Nanobody mutations against dTDP-4-dehydrorhamnose 3,5-epimerase

Target, a bacterial dTDP-4-dehydrorhamnose 3,5-epimerase: MIDGVLLTPLKRVYHPSGDILHAMKASSPGFHGFGEAYFSLIKKDFIKGWKRHNRLTLNLIVPVGSIRFVICDDRYKENNTPEFLDVIIDKDNYVRLTIPPGVWVCFKGLEETNLLMNIIAEEHDMAESDNIPLEAINFSF

Starting nanobody: QVQLQESGGGLVQPGGSLRLSCAASGSIFSGRNFGWYRQPPGKQREWVATILKDNEAIYADSVKGRFAISRDNAKNTVYLQMNDLKPEDTAVYYCNAEVGPDESWGQGTQVTVSS

In silico complex, binder last:
């Protein structure tokens, strides 16, 4: 388990007119205040990343589809080997993924339609994040 | 739209050096990561190097120790210094500005390493 990464179980409540999917409360672990929320779509078999936030904590929820998240932690160079976490989030594993600053994340769409929501404590700022090509980190998808 | 223009390619003998330049429009340079890619004859485009916003440089294994990426923010230009060139380095070299969904590419510059 990567230091600072949380996987928080979320409720999915049956309703005859359509289920209620819980997402985030002010009391939730990983919540650092509200600045912005946005949705990101990803097509089947496409991969977005690697992205690193240098200041912001991410809180990611997958209400639709199935998304594979890979987190690469190279903050601790003690072993000269990065640590990886690889998790699929969907209706069968409905959790909020909290990612601390300083680690790389990528994600892959596994169904035809895949939707995530990201909740961050400040408005989005390109200056505090980095993107590098998938090849720049050695990981077999 | 981001406009990128590569230059500095040419014919060089094995063991030689070239310096590639990538001029970017001033409106797109600030706050961006930049990269160099290459497409060898008959092969897919492959990643060569990336320079991050804080000037951290990351390289493909095949070019580590031989190539150096840098940038000059005052000139809105990214450079690729290529030393100890080998025939395997023959390719069209492209620069890009990696900004999430607004990724932009230059037109490419030919590098040929031949006896």
């Amino acid at each position: 388990m990567i230091d600072g990464v949380l996987l928080t179980p979320l409720k999915r409540v049956y309703h005859p007119s359509g289920d209620i999917l819980h997402a985030m409360k002010a009391s939730s672990p990983g919540f650092h205040g509200f600045g912005e929320a946005y949705f990101s779509l990803i097509k089947k078999d496409f991969i977005k990343g690697w992205k690193r936030h240098n200041r912001l904590t991410l809180n990611l929820i997958v209400p639709v589809g199935s998304i594979r998240f890979v987190i690469c932690d190279d903050r601790y160079k003690e072993n000269n080997t990065p640590e990886f976490l690889d998790v699929i989030i969907d209706k069968d594993n409905y959790v909020r993924l909290t990612i601390p600053p300083g680690v790389w994340v990528c994600f892959k769409g596994l169904e035809e339609t895949n939707l995530l929501m990201n909740i961050i404590a400040e408005e989005h700022d390109m200056a505090e994040s980095d993107n590098i090509p998938l090849e720049a980190i050695n990981f077999s998808f | 739209q981001v406009q990128l223009q590569e230059s500095g390619g040419g014919l060089v003998q094995p063991g030689g050096s070239l310096r590639l330049s990538c001029a970017a429009s001033g409106s797109i340079f600030s706050g961006r990561n930049f990269g160099w890619y290459r497409q060898p004859p008959g092969k897919q485009r492959e990643w060569v190097a990336t320079i991050l916003k804080d000037n951290e440089a990351i390289y493909a294994d095949s070019v580590k120790g031989r190539f150096a990426i840098s940038r000059d923010n005052a000139k809105n230009t990214v450079y690729l210094q290529m030393n100890d060139l080998k025939p395997e380095d023959t390719a069209v070299y492209y620069c890009n500005a990696e900004v999430g969904p607004d990724e932009s590419w230059g037109q490419g510059t030919q590098v040929t390493v031949s006896s």

The site centres on target residues Met126 to Ala136, which run through helix, strand and loop, with Arg52, Lys77 and Trp104 nearby. At the start, binder Asn33 in CDR1 hydrogen-bonds to the backbone of target Asn131, and framework Trp47 lies against target Pro133, Glu135 and Ala136. In CDR2, Lys53 pairs with target Asp130 and bonds to the Ser129 backbone, while Ile58 rests on target Ile132.

Numbering is sequential along each chain, and mutations always refer to the binder. Every structure and binding effect described here is computed, not measured.

In terms of predicted binding, G31F in CDR1 is an improvement over the starting design. Gly31 has no lasting contact, whereas phenylalanine reaches target Ala127, probably burying a little more nonpolar surface. The mutation is kept.

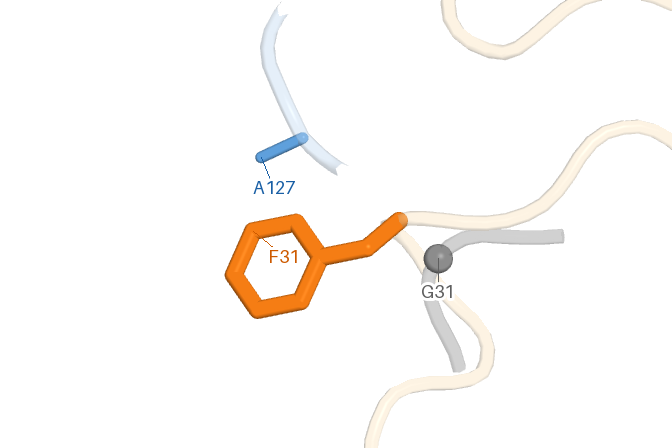
G31F beside target Ala127, with the old side chain gray, the new one orange and target residues blue. In every panel, a dashed line is a polar contact in that particular model; some don't hold up in repeat predictions, and the text doesn't count them.

Pairing E56R in CDR2 with G100D in CDR3 greatly weakens predicted affinity. Binder Glu56 forms salt bridges with target Arg52 and Lys77, while Gly100 has no steady partner. The candidate cannot be placed reliably on the target. Charge reversal is a plausible cause, but the two mutations are not separated here.

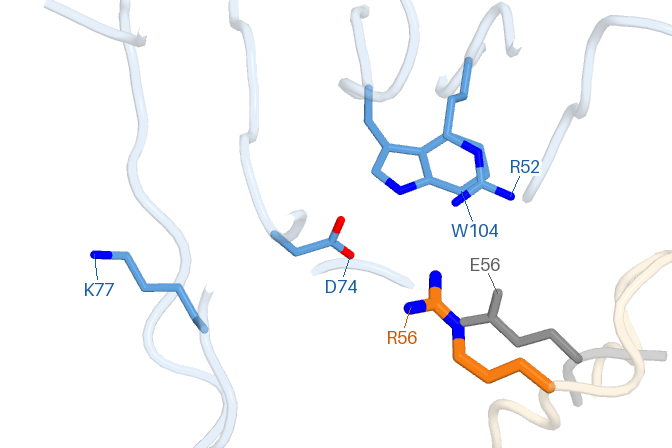
E56R with target Arg52, Asp74, Lys77 and Trp104.

For modelled binding, the combination of F34L in CDR1, I58W and G100D is beneficial. Where Ile58 touches only target Ile132, the broad tryptophan ring also covers Trp104 and Ile137. Binder positions 34 and 100 make no steady contact before or after. Tryptophan is thus the likeliest contributor, though it is not isolated, and all three mutations carry forward.

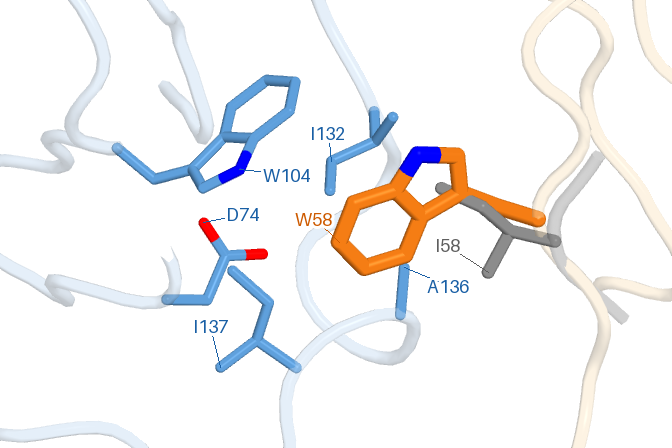
I58W with target Trp104, Ile132, Ala136 and Ile137.

E56R alone leaves the binder's predicted hold far looser than in the best design so far. It removes the glutamate that pairs with target Arg52, and no dependable pose emerges. Putting one positive side chain opposite another probably explains this.

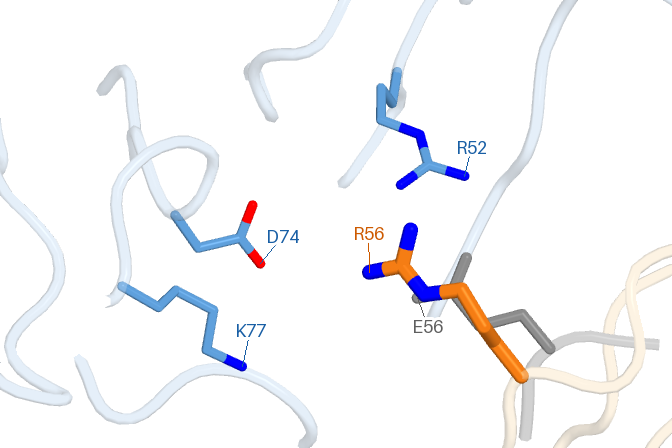
E56R with target Arg52, Asp74 and Lys77.

The next candidate combines F31I, L52F in CDR2 and W58L, and the computed result is a large loss. Beforehand, binder Phe31 grazes target Met126, Leu52 lies against target Trp104 and Asp130, and Trp58 covers its hydrophobic patch. The candidate has no trustworthy pose, so the damage cannot be assigned to one mutation.

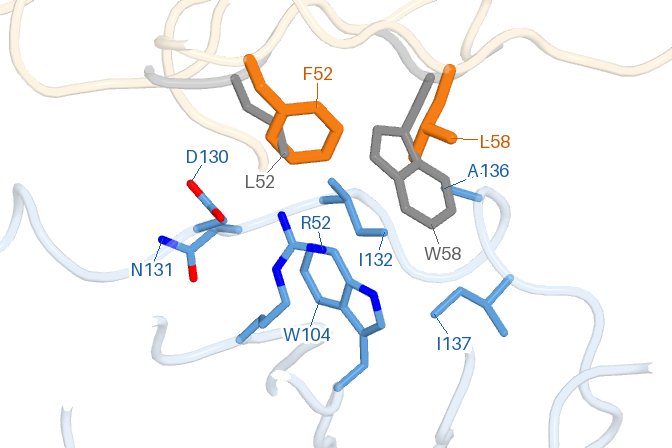
L52F and W58L with target Trp104, Asp130, Ile132 and Ile137.

In predicted binding, E56W is a long step backward. Tryptophan cannot replace the salt bridge to target Arg52, and the binder's placement becomes uncertain. A bulky neutral ring apparently suits this charged spot poorly.

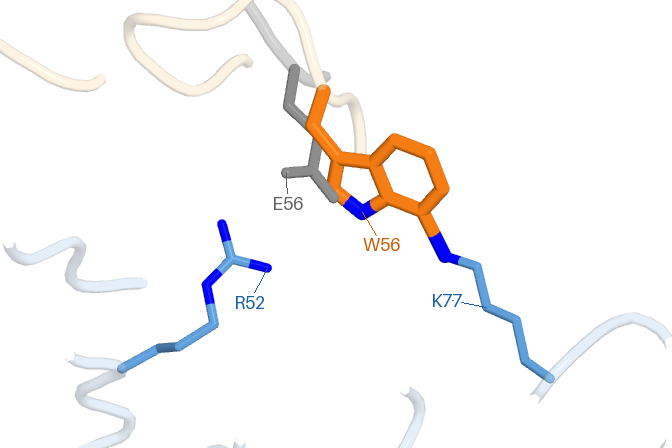
E56W with target Arg52 and Lys77.

V99H in CDR3 improves predicted affinity. Valine makes no consistent contact, but the longer histidine settles against target Met126, whose flexible side chain is a good partner for a ring. This candidate becomes the best design so far.

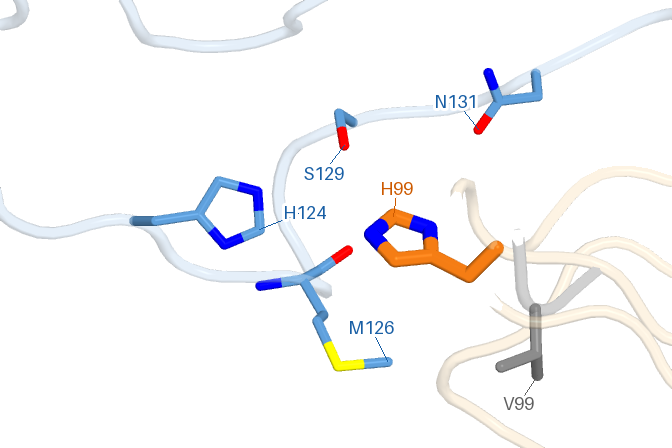
V99H with target His124, Met126, Ser129 and Asn131, the old binder laid onto the new pose.

On this background, E56R is detrimental to modelled binding. The salt bridges to target Arg52 and Lys77 give way to a positive charge close to both. The new arginine finds target Asp74, binder Leu52 gains contact with target Ile132, and binder Lys53 bonds to the backbone of target Ala127. These gains apparently fail to offset the repulsion.

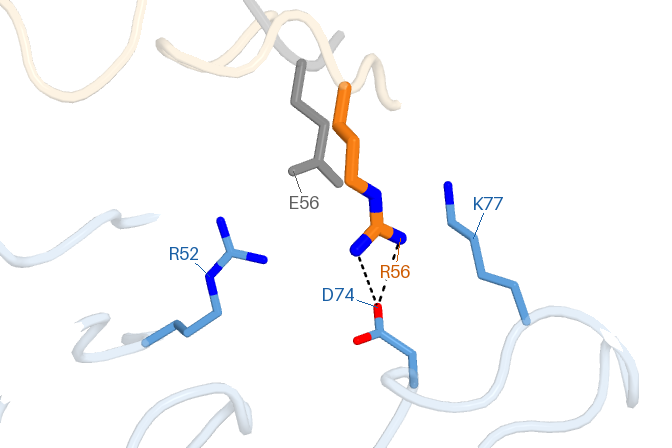
E56R with target Arg52, Asp74 and Lys77.

L52I with K53S leaves the predicted hold about as it was. Isoleucine retains leucine's contacts with target Trp104 and Asp130 and adds Ile132. Serine gives up lysine's contacts with target Ala127 and Ser129, and replaces the Asp130 salt bridge with side-chain and backbone hydrogen bonds. The exchanges may balance, and neither mutation is kept.

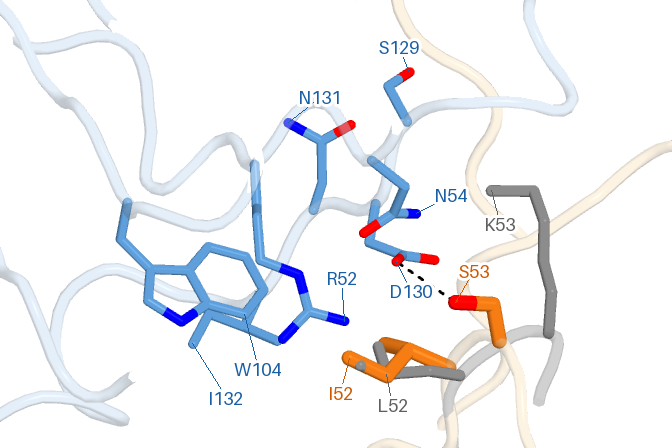
L52I and K53S with target Trp104, Ser129, Asp130 and Ile132.

For L52T, the computed result is a loss relative to the best design so far. The smaller, more polar threonine still touches target Asp130 but no longer Trp104. Binder Lys53 gains a bond to the backbone of target Ala127, while binder Asp54 comes close to the similarly charged target Asp130. Reduced nonpolar packing and repulsion may both contribute.

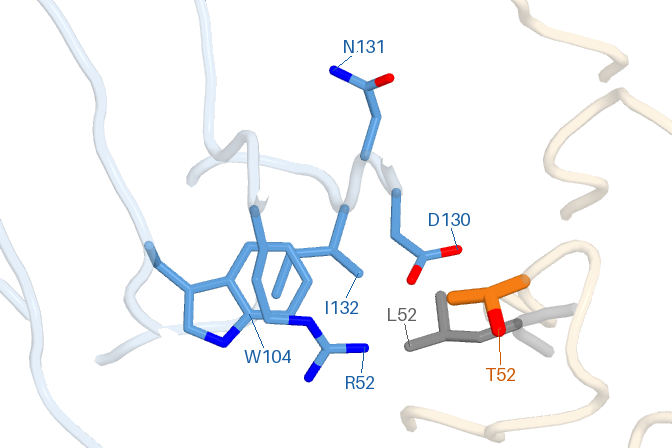
L52T with target Trp104, Asp130 and Ile132.

In terms of predicted binding, N33T with L52I is an improvement. Threonine preserves the hydrogen bond to the backbone of target Asn131 and also packs against that residue. Ile52 stays on target Asp130 without leucine's Trp104 contact, and binder Trp58 loses target Ile137. The closer fit of threonine may outweigh these losses, but neither mutation is tested alone. Both are kept.

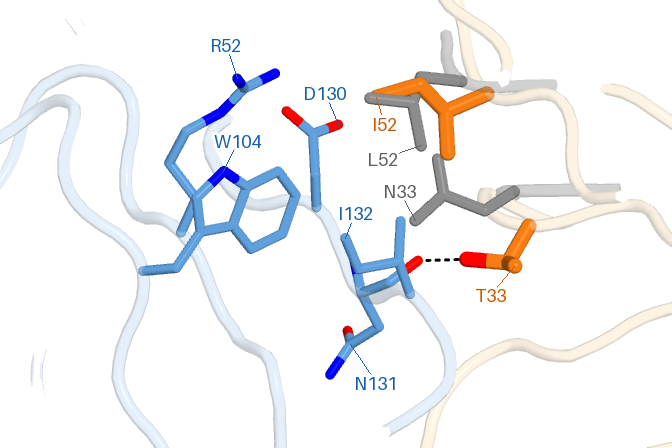
L52I and N33T with target Trp104, Asp130, Asn131 and Ile132.

K53A leaves predicted affinity essentially as is. Alanine loses the salt bridge to target Asp130 and makes no lasting contact of its own. As with serine earlier, this suggests that the bridge contributes little, as is common for exposed ion pairs. Lys53 stays.

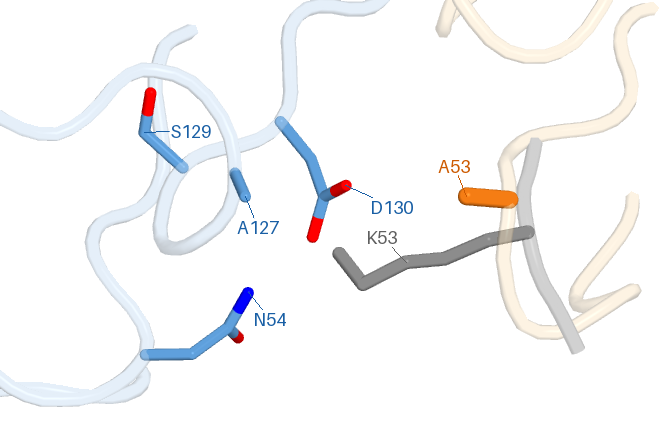
K53A with target Ala127, Ser129 and Asp130.

For modelled binding, the combination of E56R, A57T in CDR2 and E98L in CDR3 is neutral. Arg56 trades glutamate's salt bridges for one with target Asp74 and sits near the positive target Arg52. Position 57 remains out of contact, while Leu98, unlike glutamate, packs against target Asn131. Elsewhere, binder Thr50 reaches target Ile132, binder Asp54 pairs with target Arg52, and the backbone of binder Asp100 bonds to target Asn131. These additions may compensate for the charge reversal, but the candidate is not adopted.

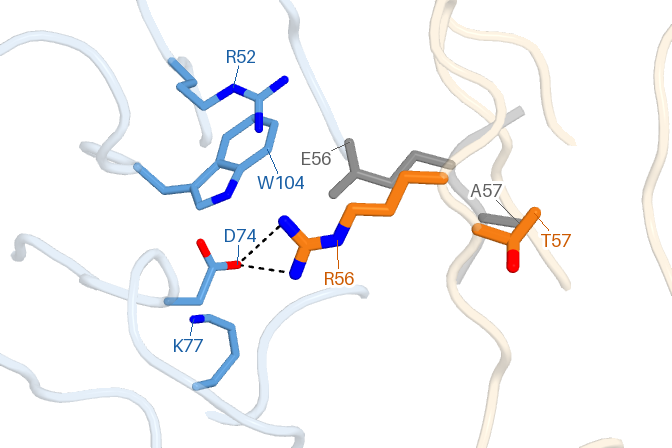
E56R and A57T with target Arg52, Asp74, Lys77 and Trp104.

D54N in CDR2 leaves the predicted hold about the same. Aspartate has no steady partner, and asparagine only brushes target Arg52, while binder Lys53 regains its bond to the backbone of target Ser129. Charge seems unimportant here in this design, and Asp54 stays.

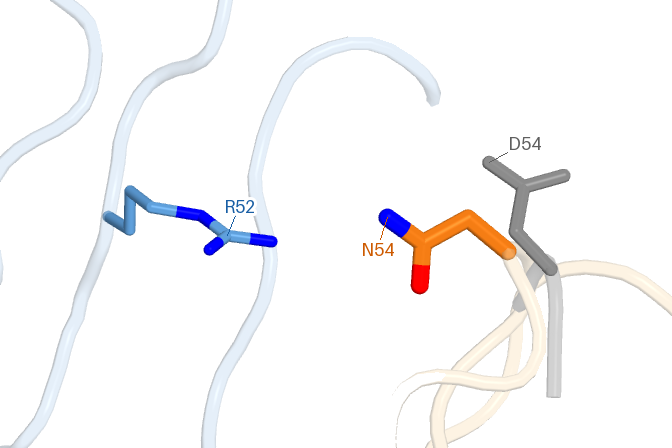
D54N with target Arg52.

With I52W, the computed result is a loss in binding. Tryptophan adds target Trp104 and Ile132 to the Asp130 contact, but the binder shifts. Its Trp58, Glu98 and Asp100 gain contacts with target Pro133, Asn131 and Lys51, respectively. Meanwhile, binder Trp47 leaves target Ala136, and the salt bridges from binder Lys53 to target Asp130 and binder Glu56 to target Arg52 break. The ring is probably too large for the original arrangement.

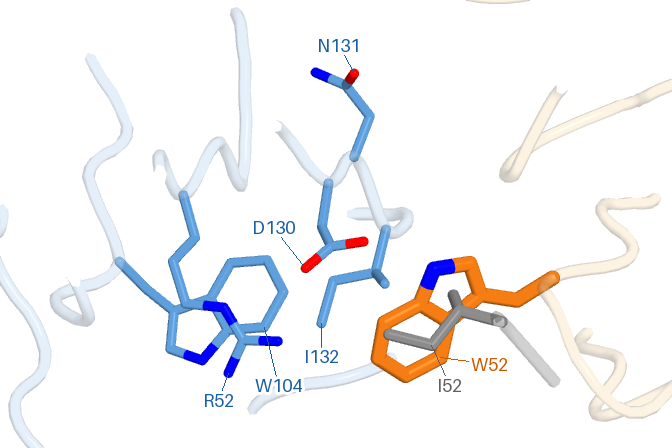
I52W with target Arg52, Trp104, Asp130 and Ile132.

In predicted binding, R32I in CDR1 with T50F in CDR2 is a major step backward. Ile32 grazes target Met126, where arginine had no steady contact, and Phe50 lies on target Pro133 as threonine did. Binder His99 loses Met126 while binder Ile28 gains it. Binder Lys53 and Asp100 pick up target Ser129 and Lys51, respectively. Crowding at position 50 is possible, but the contacts do not explain so large a drop.

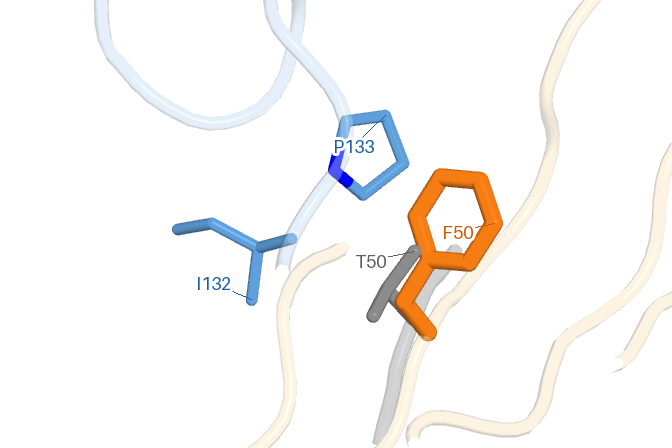
T50F with target Ile132 and Pro133.

Together, R32K, T33I and K53F sharply weaken predicted affinity. Lys32 makes new hydrogen bonds to the backbone of target Met126 and Ser129. Ile33 still packs on target Asn131 but lacks the hydroxyl to bond with its backbone, and Phe53 loses the Asp130 salt bridge without finding another partner. Since alanine is tolerated at 53, the missing bond at 33 is a likelier cause than the lost bridge, though the mutations are not separated.

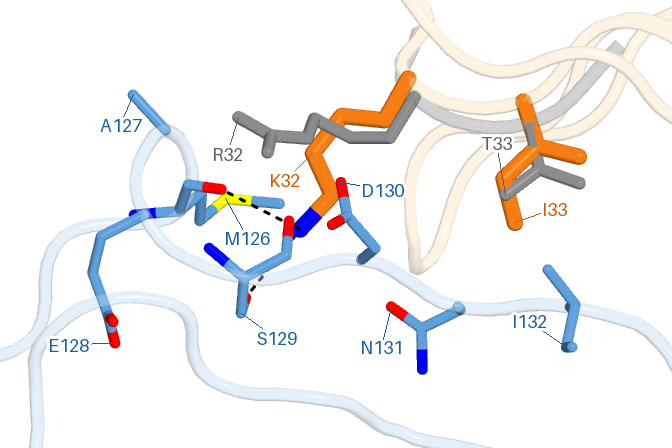
R32K and T33I with target Met126, Ser129, Asp130 and Asn131.

For modelled binding, T50G with D100N is strongly detrimental. Glycine gives up threonine's contact with target Pro133, and position 100 moves from brushing target Asn131 to packing on Met126. Binder Thr33 also loses its packing against Asn131. A gap at position 50 may loosen the interface, but either mutation could be responsible.

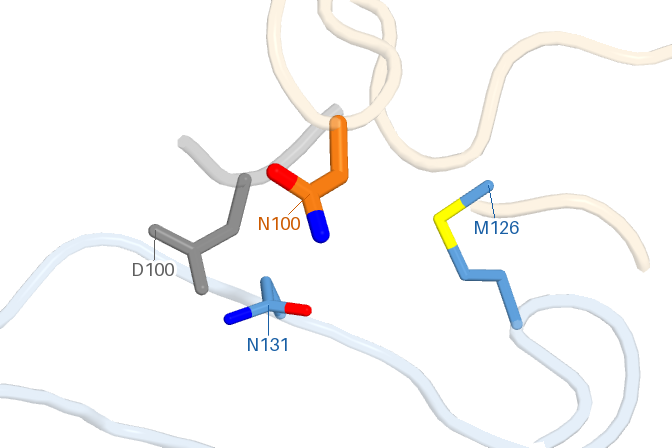
D100N with target Met126 and Asn131.

The best design overall carries G31F, N33T, F34L, L52I, I58W, V99H and G100D. It has a confidently modelled interface and is predicted to bind far better than the starting nanobody.

Final sequence: QVQLQESGGGLVQPGGSLRLSCAASGSIFSFRTLGWYRQPPGKQREWVATIIKDNEAWYADSVKGRFAISRDNAKNTVYLQMNDLKPEDTAVYYCNAEHDPDESWGQGTQVTVSS

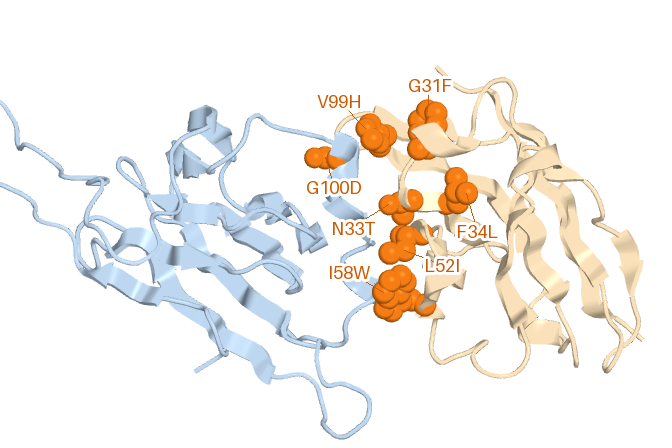
The final complex, with the target pale blue, the binder pale orange and side chains that differ from the start as orange spheres.

Against this target, the predictions favor rings on the nonpolar surfaces: binder Trp58 on target Trp104, Ile132 and Ala136, the unvaried Trp47 on target Pro133, Glu135 and Ala136, and His99 on target Met126. Phenylalanine at 31 also helps, although it has no steady contact in the final model. Position 33 appears to need a small hydrogen-bonding side chain, such as threonine, for the backbone of target Asn131. Position 52 suits leucine or isoleucine against target Asp130, and position 56 suits glutamate facing target Arg52 and Lys77. Binder positions 53 and 54 tolerate some change.

The predictions argue against threonine or tryptophan at 52 and against tryptophan or arginine at 56, where arginine breaks even only alongside other mutations. Binder Thr50, on target Pro133, also looks worth preserving, though its larger and smaller replacements are tested only in combination.